The target was the circadian clock protein KaiB from a Deltaproteobacteria bacterium, possibly a single domain of it.

Target sequence: MKPSKNSPATACEPFKFILFVAGQELNSVLAGENLRRLCQEHLPGRHSIEIIDVFQNMEIAFKNNIIITPTLIKVAPDPTVTIFGNLSDSKKLMHVLRP

The starting design was an 84-residue minibinder: MSEEERILRKFFKLGQNAFEKIEELIRKYGDNPEEFEKRLEEFFKGWKEKFREVFKDINPKLVDEIIIILEEELREIVEQLLKQ

This is the structural model for those sequences.
Amino acid sequence: MKPSKNSPATACEPFKFILFVAGQELNSVLAGENLRRLCQEHLPGRHSIEIIDVFQNMEIAFKNNIIITPTLIKVAPDPTVTIFGNLSDSKKLMHVLRP
Amino acid sequence: MSEEERILRKFFKLGQNAFEKIEELIRKYGDNPEEFEKRLEEFFKGWKEKFREVFKDINPKLVDEIIIILEEELREIVEQLLKQ
Repeated sequence: MKPSKNSPATACEPFKFILFVAGQELNSVLAGENLRRLCQEHLPGRHSIEIIDVFQNMEIAFKNNIIITPTLIKVAPDPTVTIFGNLSDSKKLMHVLRP
Repeated sequence: MSEEERILRKFFKLGQNAFEKIEELIRKYGDNPEEFEKRLEEFFKGWKEKFREVFKDINPKLVDEIIIILEEELREIVEQLLKQ
């Protein structure tokens, strides 16, 4: 089965996420997988996800005061919300999805 | 691997260990504020000792300043997790 890539993000992407990760550390990989799954399930076509590896982006991590990974930041819509951990407990993210 | 990257890997490992322990303490003792606070203080004492051990070859005054900042940020994370 090949991945489907048949459309760009919609012009209205009301949820924008940045996920700070530490390379291929287990909890970082889990957070990415959980975030993508939950966004596709609850926000199909209405989200964007940026993954930032702190080892490749140390200045960005420092500017955002990232001291643990994985750390998820919902940057849109307001308000900004920060969620820590691998997102295995979907309740944390579901609260963020209720604007 | 650069020395800077090696230092950062140790730094994030200590932060990740702190976060995992904090989640455990909230799960086990979150309904008992007195016991939770006791366990959290015991954890931070040990975590700071571990932090100093890991970075014993770095200026100890600088390490202690970093520990103060990190503990303050970790305590803010605790407050955020307790609100959910």

The target's site ran along a largely hydrophobic loop from Asn65 to Thr69, with Val54, Phe55 and Met58 on one side and Thr82, Phe84, Gly85 and Lys92 on the other. The binder faced it with helices 1 and 3. All structures and effects reported here were computed rather than measured. Each candidate was compared with its parent, the best design up to that point.

## Candidate 1: F12E

F12E was predicted to diminish binding sharply. In helix 1, the binder's Phe12 had rested against target Val54, Ile66, Ile67 and Thr69. Glutamate gave no reliable pose, probably because a charge suits this hydrophobic patch poorly.

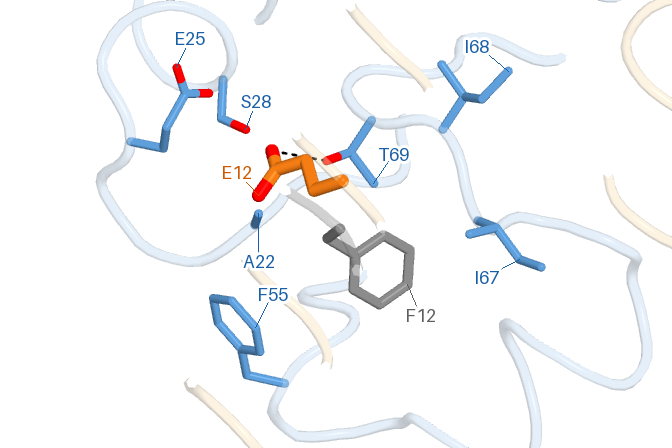
F12E near target Phe55, Ile67, Ile68 and Thr69, with the old side chain gray, the new one orange and target residues blue. Only one of the repeated predictions is pictured each time, with dashes for its possible hydrogen bonds; some don't hold up in repeat predictions, and the text doesn't count them.

## Candidate 2: E5F and F11A

With E5F and F11A, both in helix 1, the modelled interaction got weaker. Phe5 leaned on target Met58, which Glu5 had only grazed, but Ala11 lost the hold Phe11 had on target Ile67. That loss was a plausible cause, though the edits were not separated.

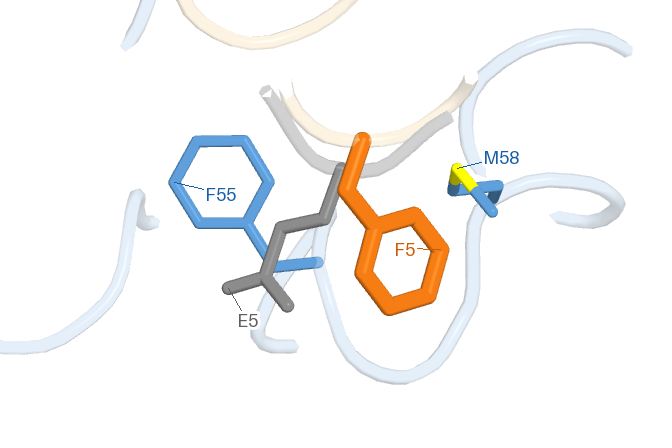
E5F beside target Phe55 and Met58.

## Candidate 3: R9F

R9F was predicted to diminish binding. Arg9 in helix 1 had lain against target Phe55, and phenylalanine left the complex without a dependable pose. A long, flexible, positive side chain may suit that ring better than another ring does.

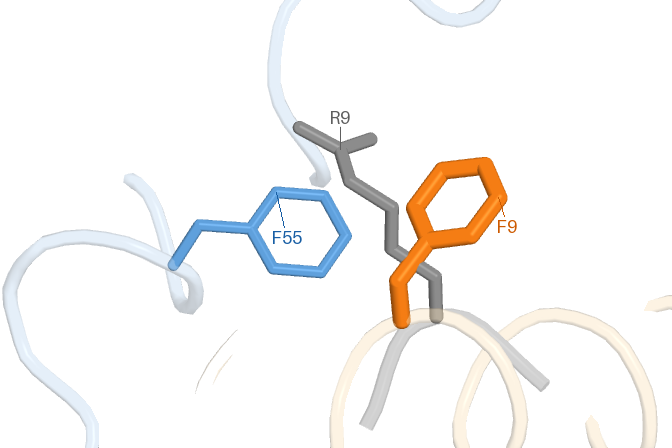
R9F beside target Phe55.

## Candidate 4: F11H

F11H weakened the modelled interaction. Phe11 had covered target Ile67, whereas with histidine the binder could not be placed with confidence. The smaller, more polar ring was presumably a poorer partner for isoleucine.

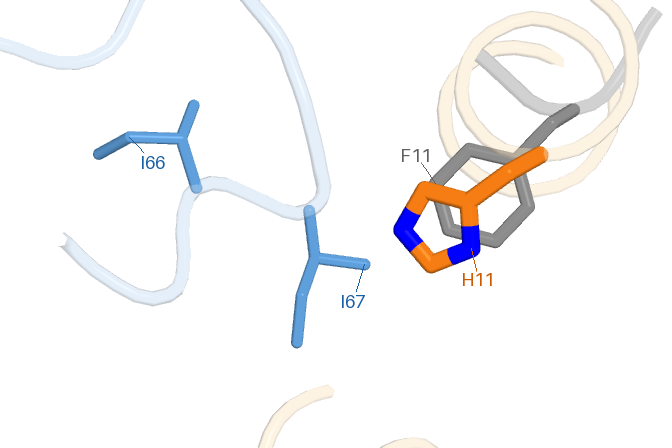
F11H near target Ile66 and Ile67.

## Candidate 5: R9K and E73L

R9K with E73L left predicted binding about the same. Lys9 met target Phe55 as arginine had. In helix 3, Leu73 kept the contact with target Ile67 and added Asn65, to no net benefit. The starting design remained the parent.

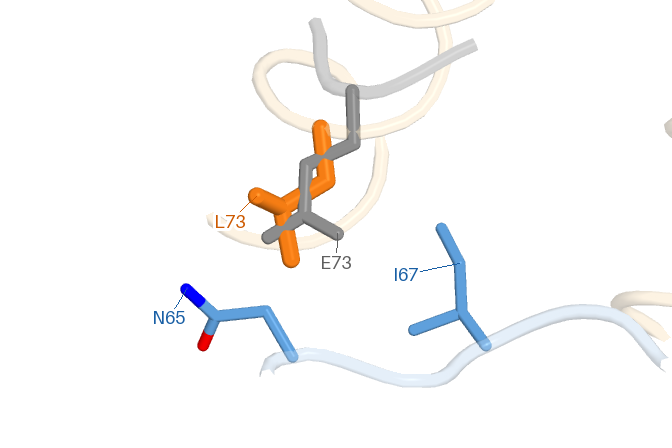
E73L beside target Asn65 and Ile67.

## Candidate 6: F12Y

F12Y was predicted to boost binding. Tyr12 retained the contacts with target Val54, Ile66, Ile67 and Thr69, reached Ile68, and hydrogen-bonded to the backbone of Ile66. The hydroxyl seemed to add a polar anchor without sacrificing the ring's fit. This candidate became the parent.

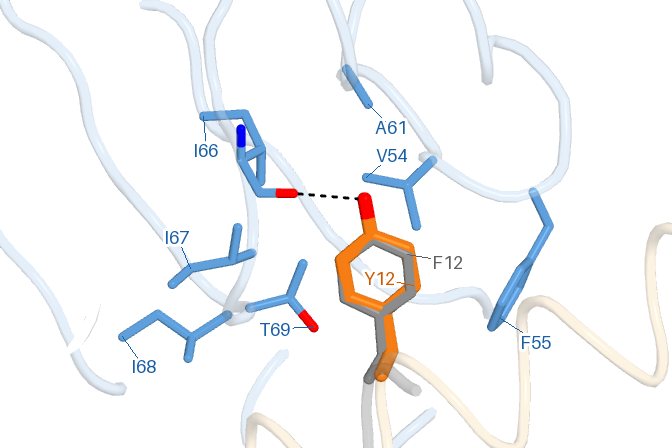
F12Y among target Val54, Ile66, Ile67, Ile68 and Thr69.

## Candidate 7: Y12F and I77V

Y12F and I77V together made the modelled interaction much weaker. Reverting to Phe12 gave up the hydrogen bond and the contact with target Ile68. In helix 3, Ile77 had spanned target Ile67, Ile68 and Phe84, while the shorter valine reached only Phe84. Both losses probably contributed.

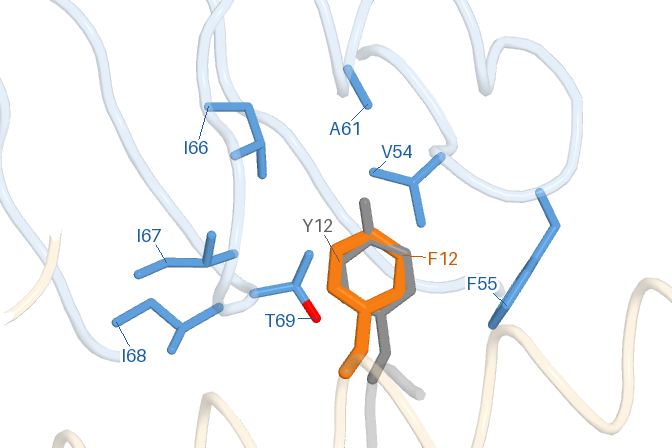
Y12F among target Val54, Ile66, Ile67, Ile68 and Thr69.

## Candidate 8: F11W

Predicted binding fell steeply with F11W. Trp11 still touched target Ile67 and even hydrogen-bonded to its backbone. However, binder Leu74 lost Ile67, and binder Ile77 lost both Ile67 and Ile68, suggesting that the bulkier ring pushed helix 3 off the loop.

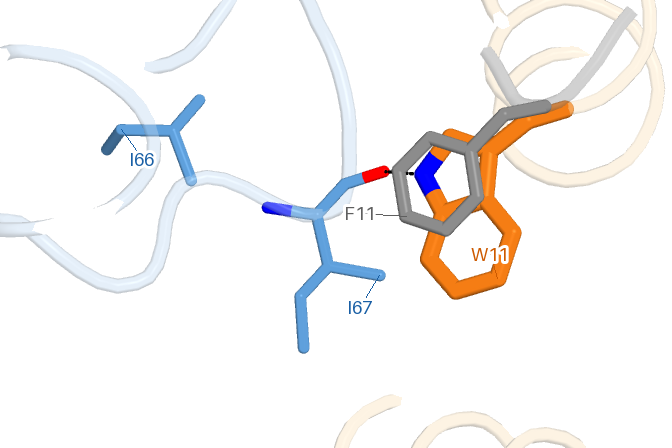
F11W near target Ile66 and Ile67.

## Candidate 9: E5P and F19L

The pair E5P and F19L was predicted to diminish binding greatly. In the parent's helix 1, Glu5 had touched target Phe55, and Phe19 had covered target Ile68, Phe84 and Gly85. No trustworthy pose remained. Proline could have disturbed the helix, leucine could have underfilled the patch, or both.

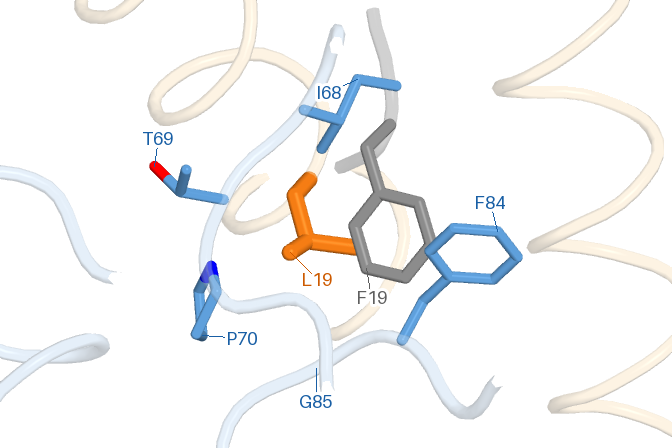
F19L near target Ile68, Phe84 and Gly85.

## Candidate 10: D57E and I69F

With D57E and I69F, the modelled interaction got stronger. Loop position 57 made no lasting target contact before or after. In helix 3, Phe69 reached target Asn65, which Ile69 had not, making the larger side chain the likelier contributor. Both edits were carried forward.

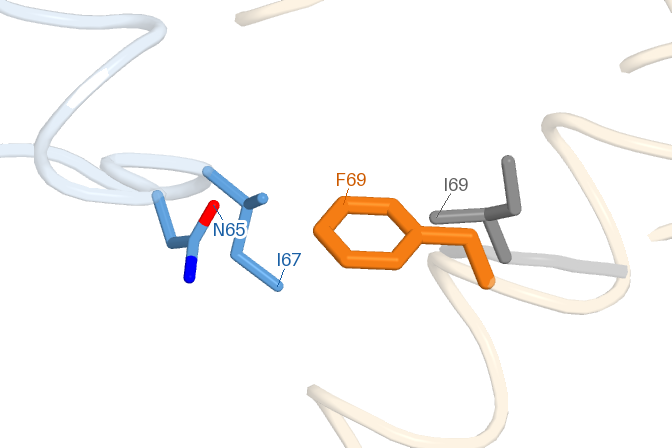
I69F near target Asn65 and Ile67.

## Candidate 11: F69A

F69A made the modelled interaction far weaker. Alanine lost target Asn65, and binder Ile77 also slipped off target Ile68. With Glu57 still present, this showed that the side chain at 69 mattered, perhaps by helping to seat helix 3.

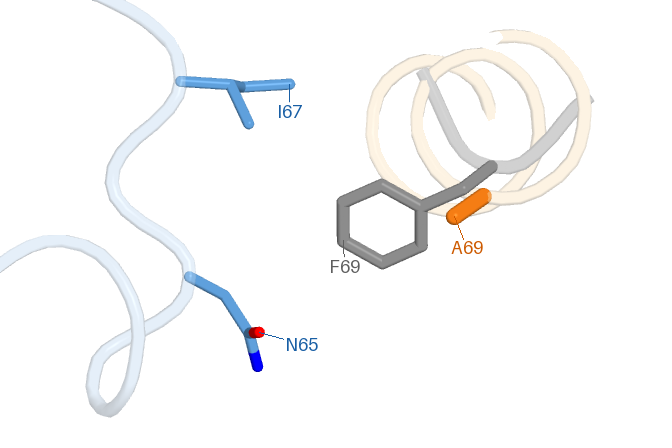
F69A near target Asn65 and Ile67.

## Candidate 12: L70M and L74D

L70M with L74D was predicted to diminish binding severely. Both helix 3 leucines had pressed against target Ile67, and the edited binder found no reliable pose. A charged aspartate in this hydrophobic cluster was the more obvious suspect, but neither edit was tested alone.

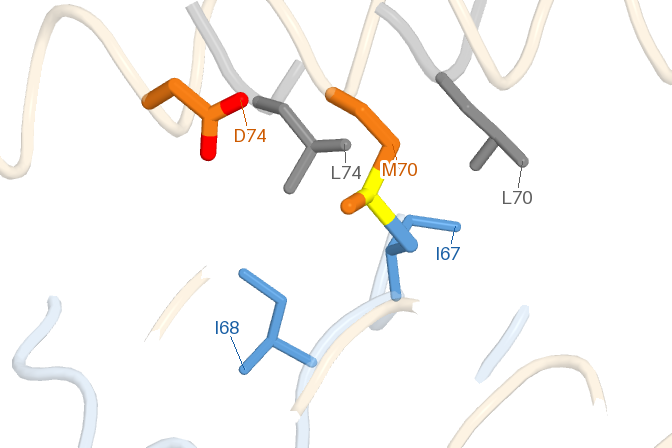
L70M and L74D near target Ile67 and Ile68.

## Candidate 13: F11L

After F11L, the modelled interaction got weaker. Leu11 did not keep the contact with target Ile67, and binder Phe19 lost target Gly85. Taken with histidine and tryptophan, this suggested that position 11 needed both the size and the nonpolar character of phenylalanine.

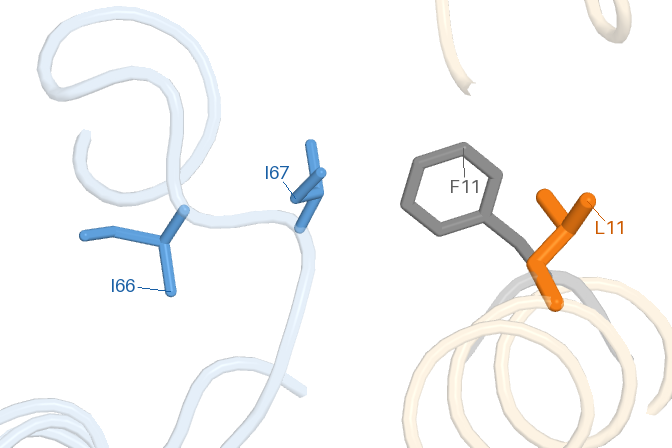
F11L near target Ile66 and Ile67.

## Candidate 14: L81K

L81K was predicted to diminish binding. Leu81 in helix 3 had only brushed target Lys92. Lysine made no stable target contact, and binder Ile77 lost target Ile67. Repulsion between the two positive side chains may have been responsible.

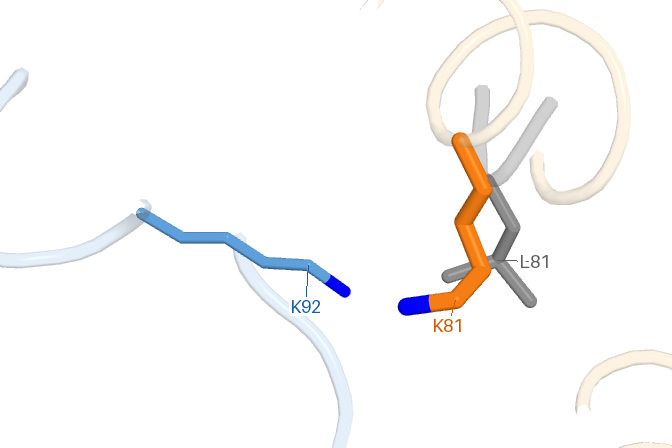
L81K near target Lys92.

## Candidate 15: I77L

I77L lowered predicted binding. Leu77 kept target Phe84 but let go of Ile67 and Ile68, and a new contact between binder Leu8 and target Phe62 did not compensate. Since the two side chains are the same size, isoleucine's branching apparently fitted better.

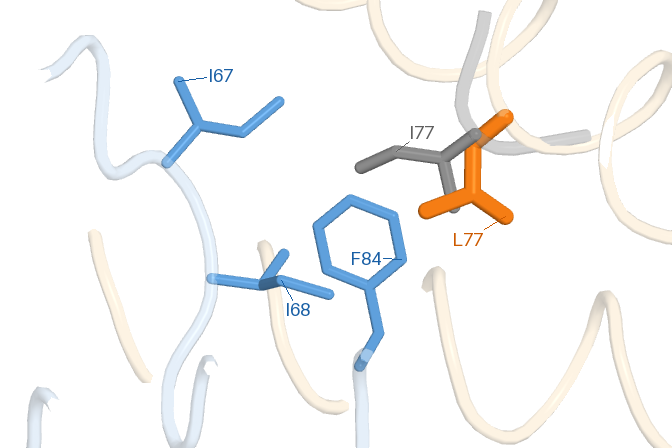
I77L near target Ile67, Ile68 and Phe84.

## Candidate 16: E4V and Y12L

E4V and Y12L, both in helix 1, weakened the modelled interaction. Val4 touched target Met58 as Glu4 had, but Leu12 kept only Ile67 and lacked the hydrogen bond. Binder Phe19, Glu73 and Ile77 also lost target Gly85, Ile67 and Ile68, respectively. The contacts pointed toward the missing tyrosine, although that edit was not isolated.

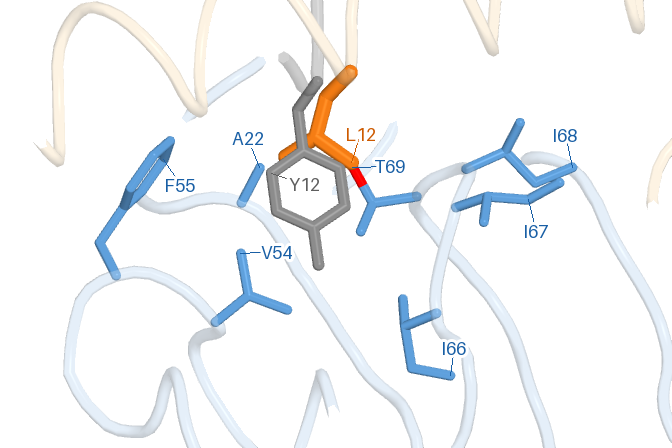
Y12L among target Val54, Ile66, Ile67, Ile68 and Thr69.

## Candidate 17: E5D and F19Y

E5D with F19Y was predicted to diminish binding substantially. The shorter Asp5 only skimmed target Phe55. Tyr19 kept target Ile68, Phe84 and Gly85 and gained a hydrogen bond to the Phe84 backbone. These contacts did not explain so large a drop, and either edit could have caused it.

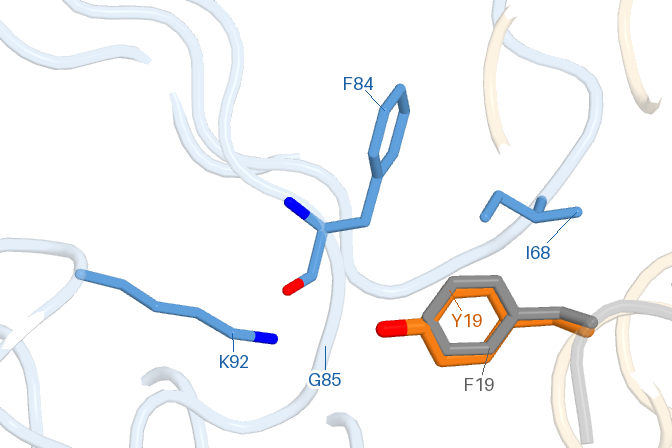
F19Y near target Ile68, Phe84, Gly85 and Lys92.

## Candidate 18: L81E

L81E was predicted to boost binding. Where leucine had scarcely met target Lys92, Glu81 formed a salt bridge with it. The opposite outcome with lysine supported charge pairing as the reason, and the edit was kept.

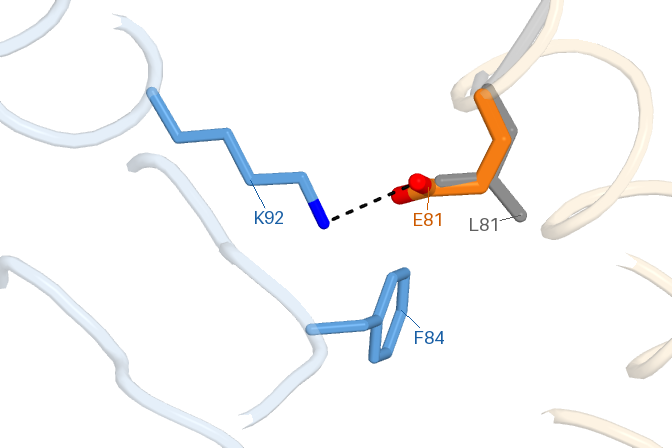
L81E near target Phe84 and Lys92.

## The final design

Candidate 18 was the best overall, carrying F12Y, D57E, I69F and L81E. Its modelled interaction was much stronger than that of the starting design, and its interface was predicted with confidence.

Final sequence: MSEEERILRKFYKLGQNAFEKIEELIRKYGDNPEEFEKRLEEFFKGWKEKFREVFKEINPKLVDEIIIFLEEELREIVEQELKQ

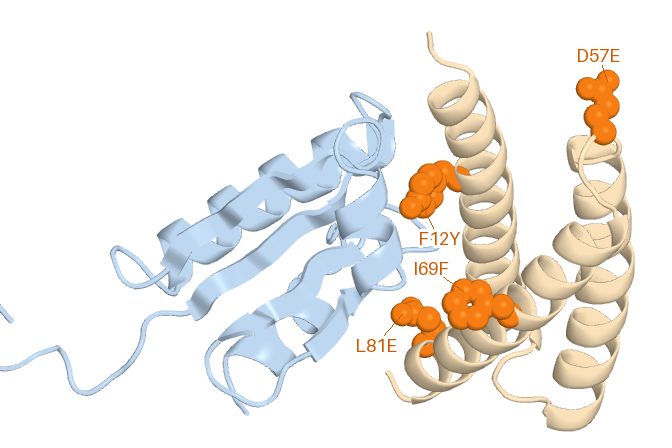
The final complex, with the target pale blue, the binder pale orange and side chains that differ from the start as orange spheres.

## What this target wanted

The predictions favored a close hydrophobic fit around target Ile67 and Ile68. Binder Phe11, Leu70, Leu74 and Ile77 enclosed Ile67, joined by Glu73, while Phe19 and Ile77 covered Ile68 and Phe84. Position 11 did best as phenylalanine, 77 as isoleucine, and 12 as tyrosine, whose ring lay on the loop while its hydroxyl reached the Ile66 backbone. Phenylalanine was also favored at 69, although its contact with target Asn65 was not evident in the final model.

At the edges, the predictions favored an acidic side chain at 81, facing target Lys92, and a long, basic one at 9, against target Phe55. Binder Leu8 covered target Phe55 and Met58, while Gln16 and Gln80 hydrogen-bonded to target Glu25 and the Thr82 backbone, though these positions were never varied.

The changes to avoid were a negative charge at 12, a positive one at 81, phenylalanine at 9, alanine at 69, and altered size or shape at 11 or 77. Aspartate at 74 and replacements of Phe19 also fared badly, but only alongside other edits. An extra hydrogen bond was no guarantee of stronger predicted binding, particularly when it came at the expense of hydrophobic contacts with the loop.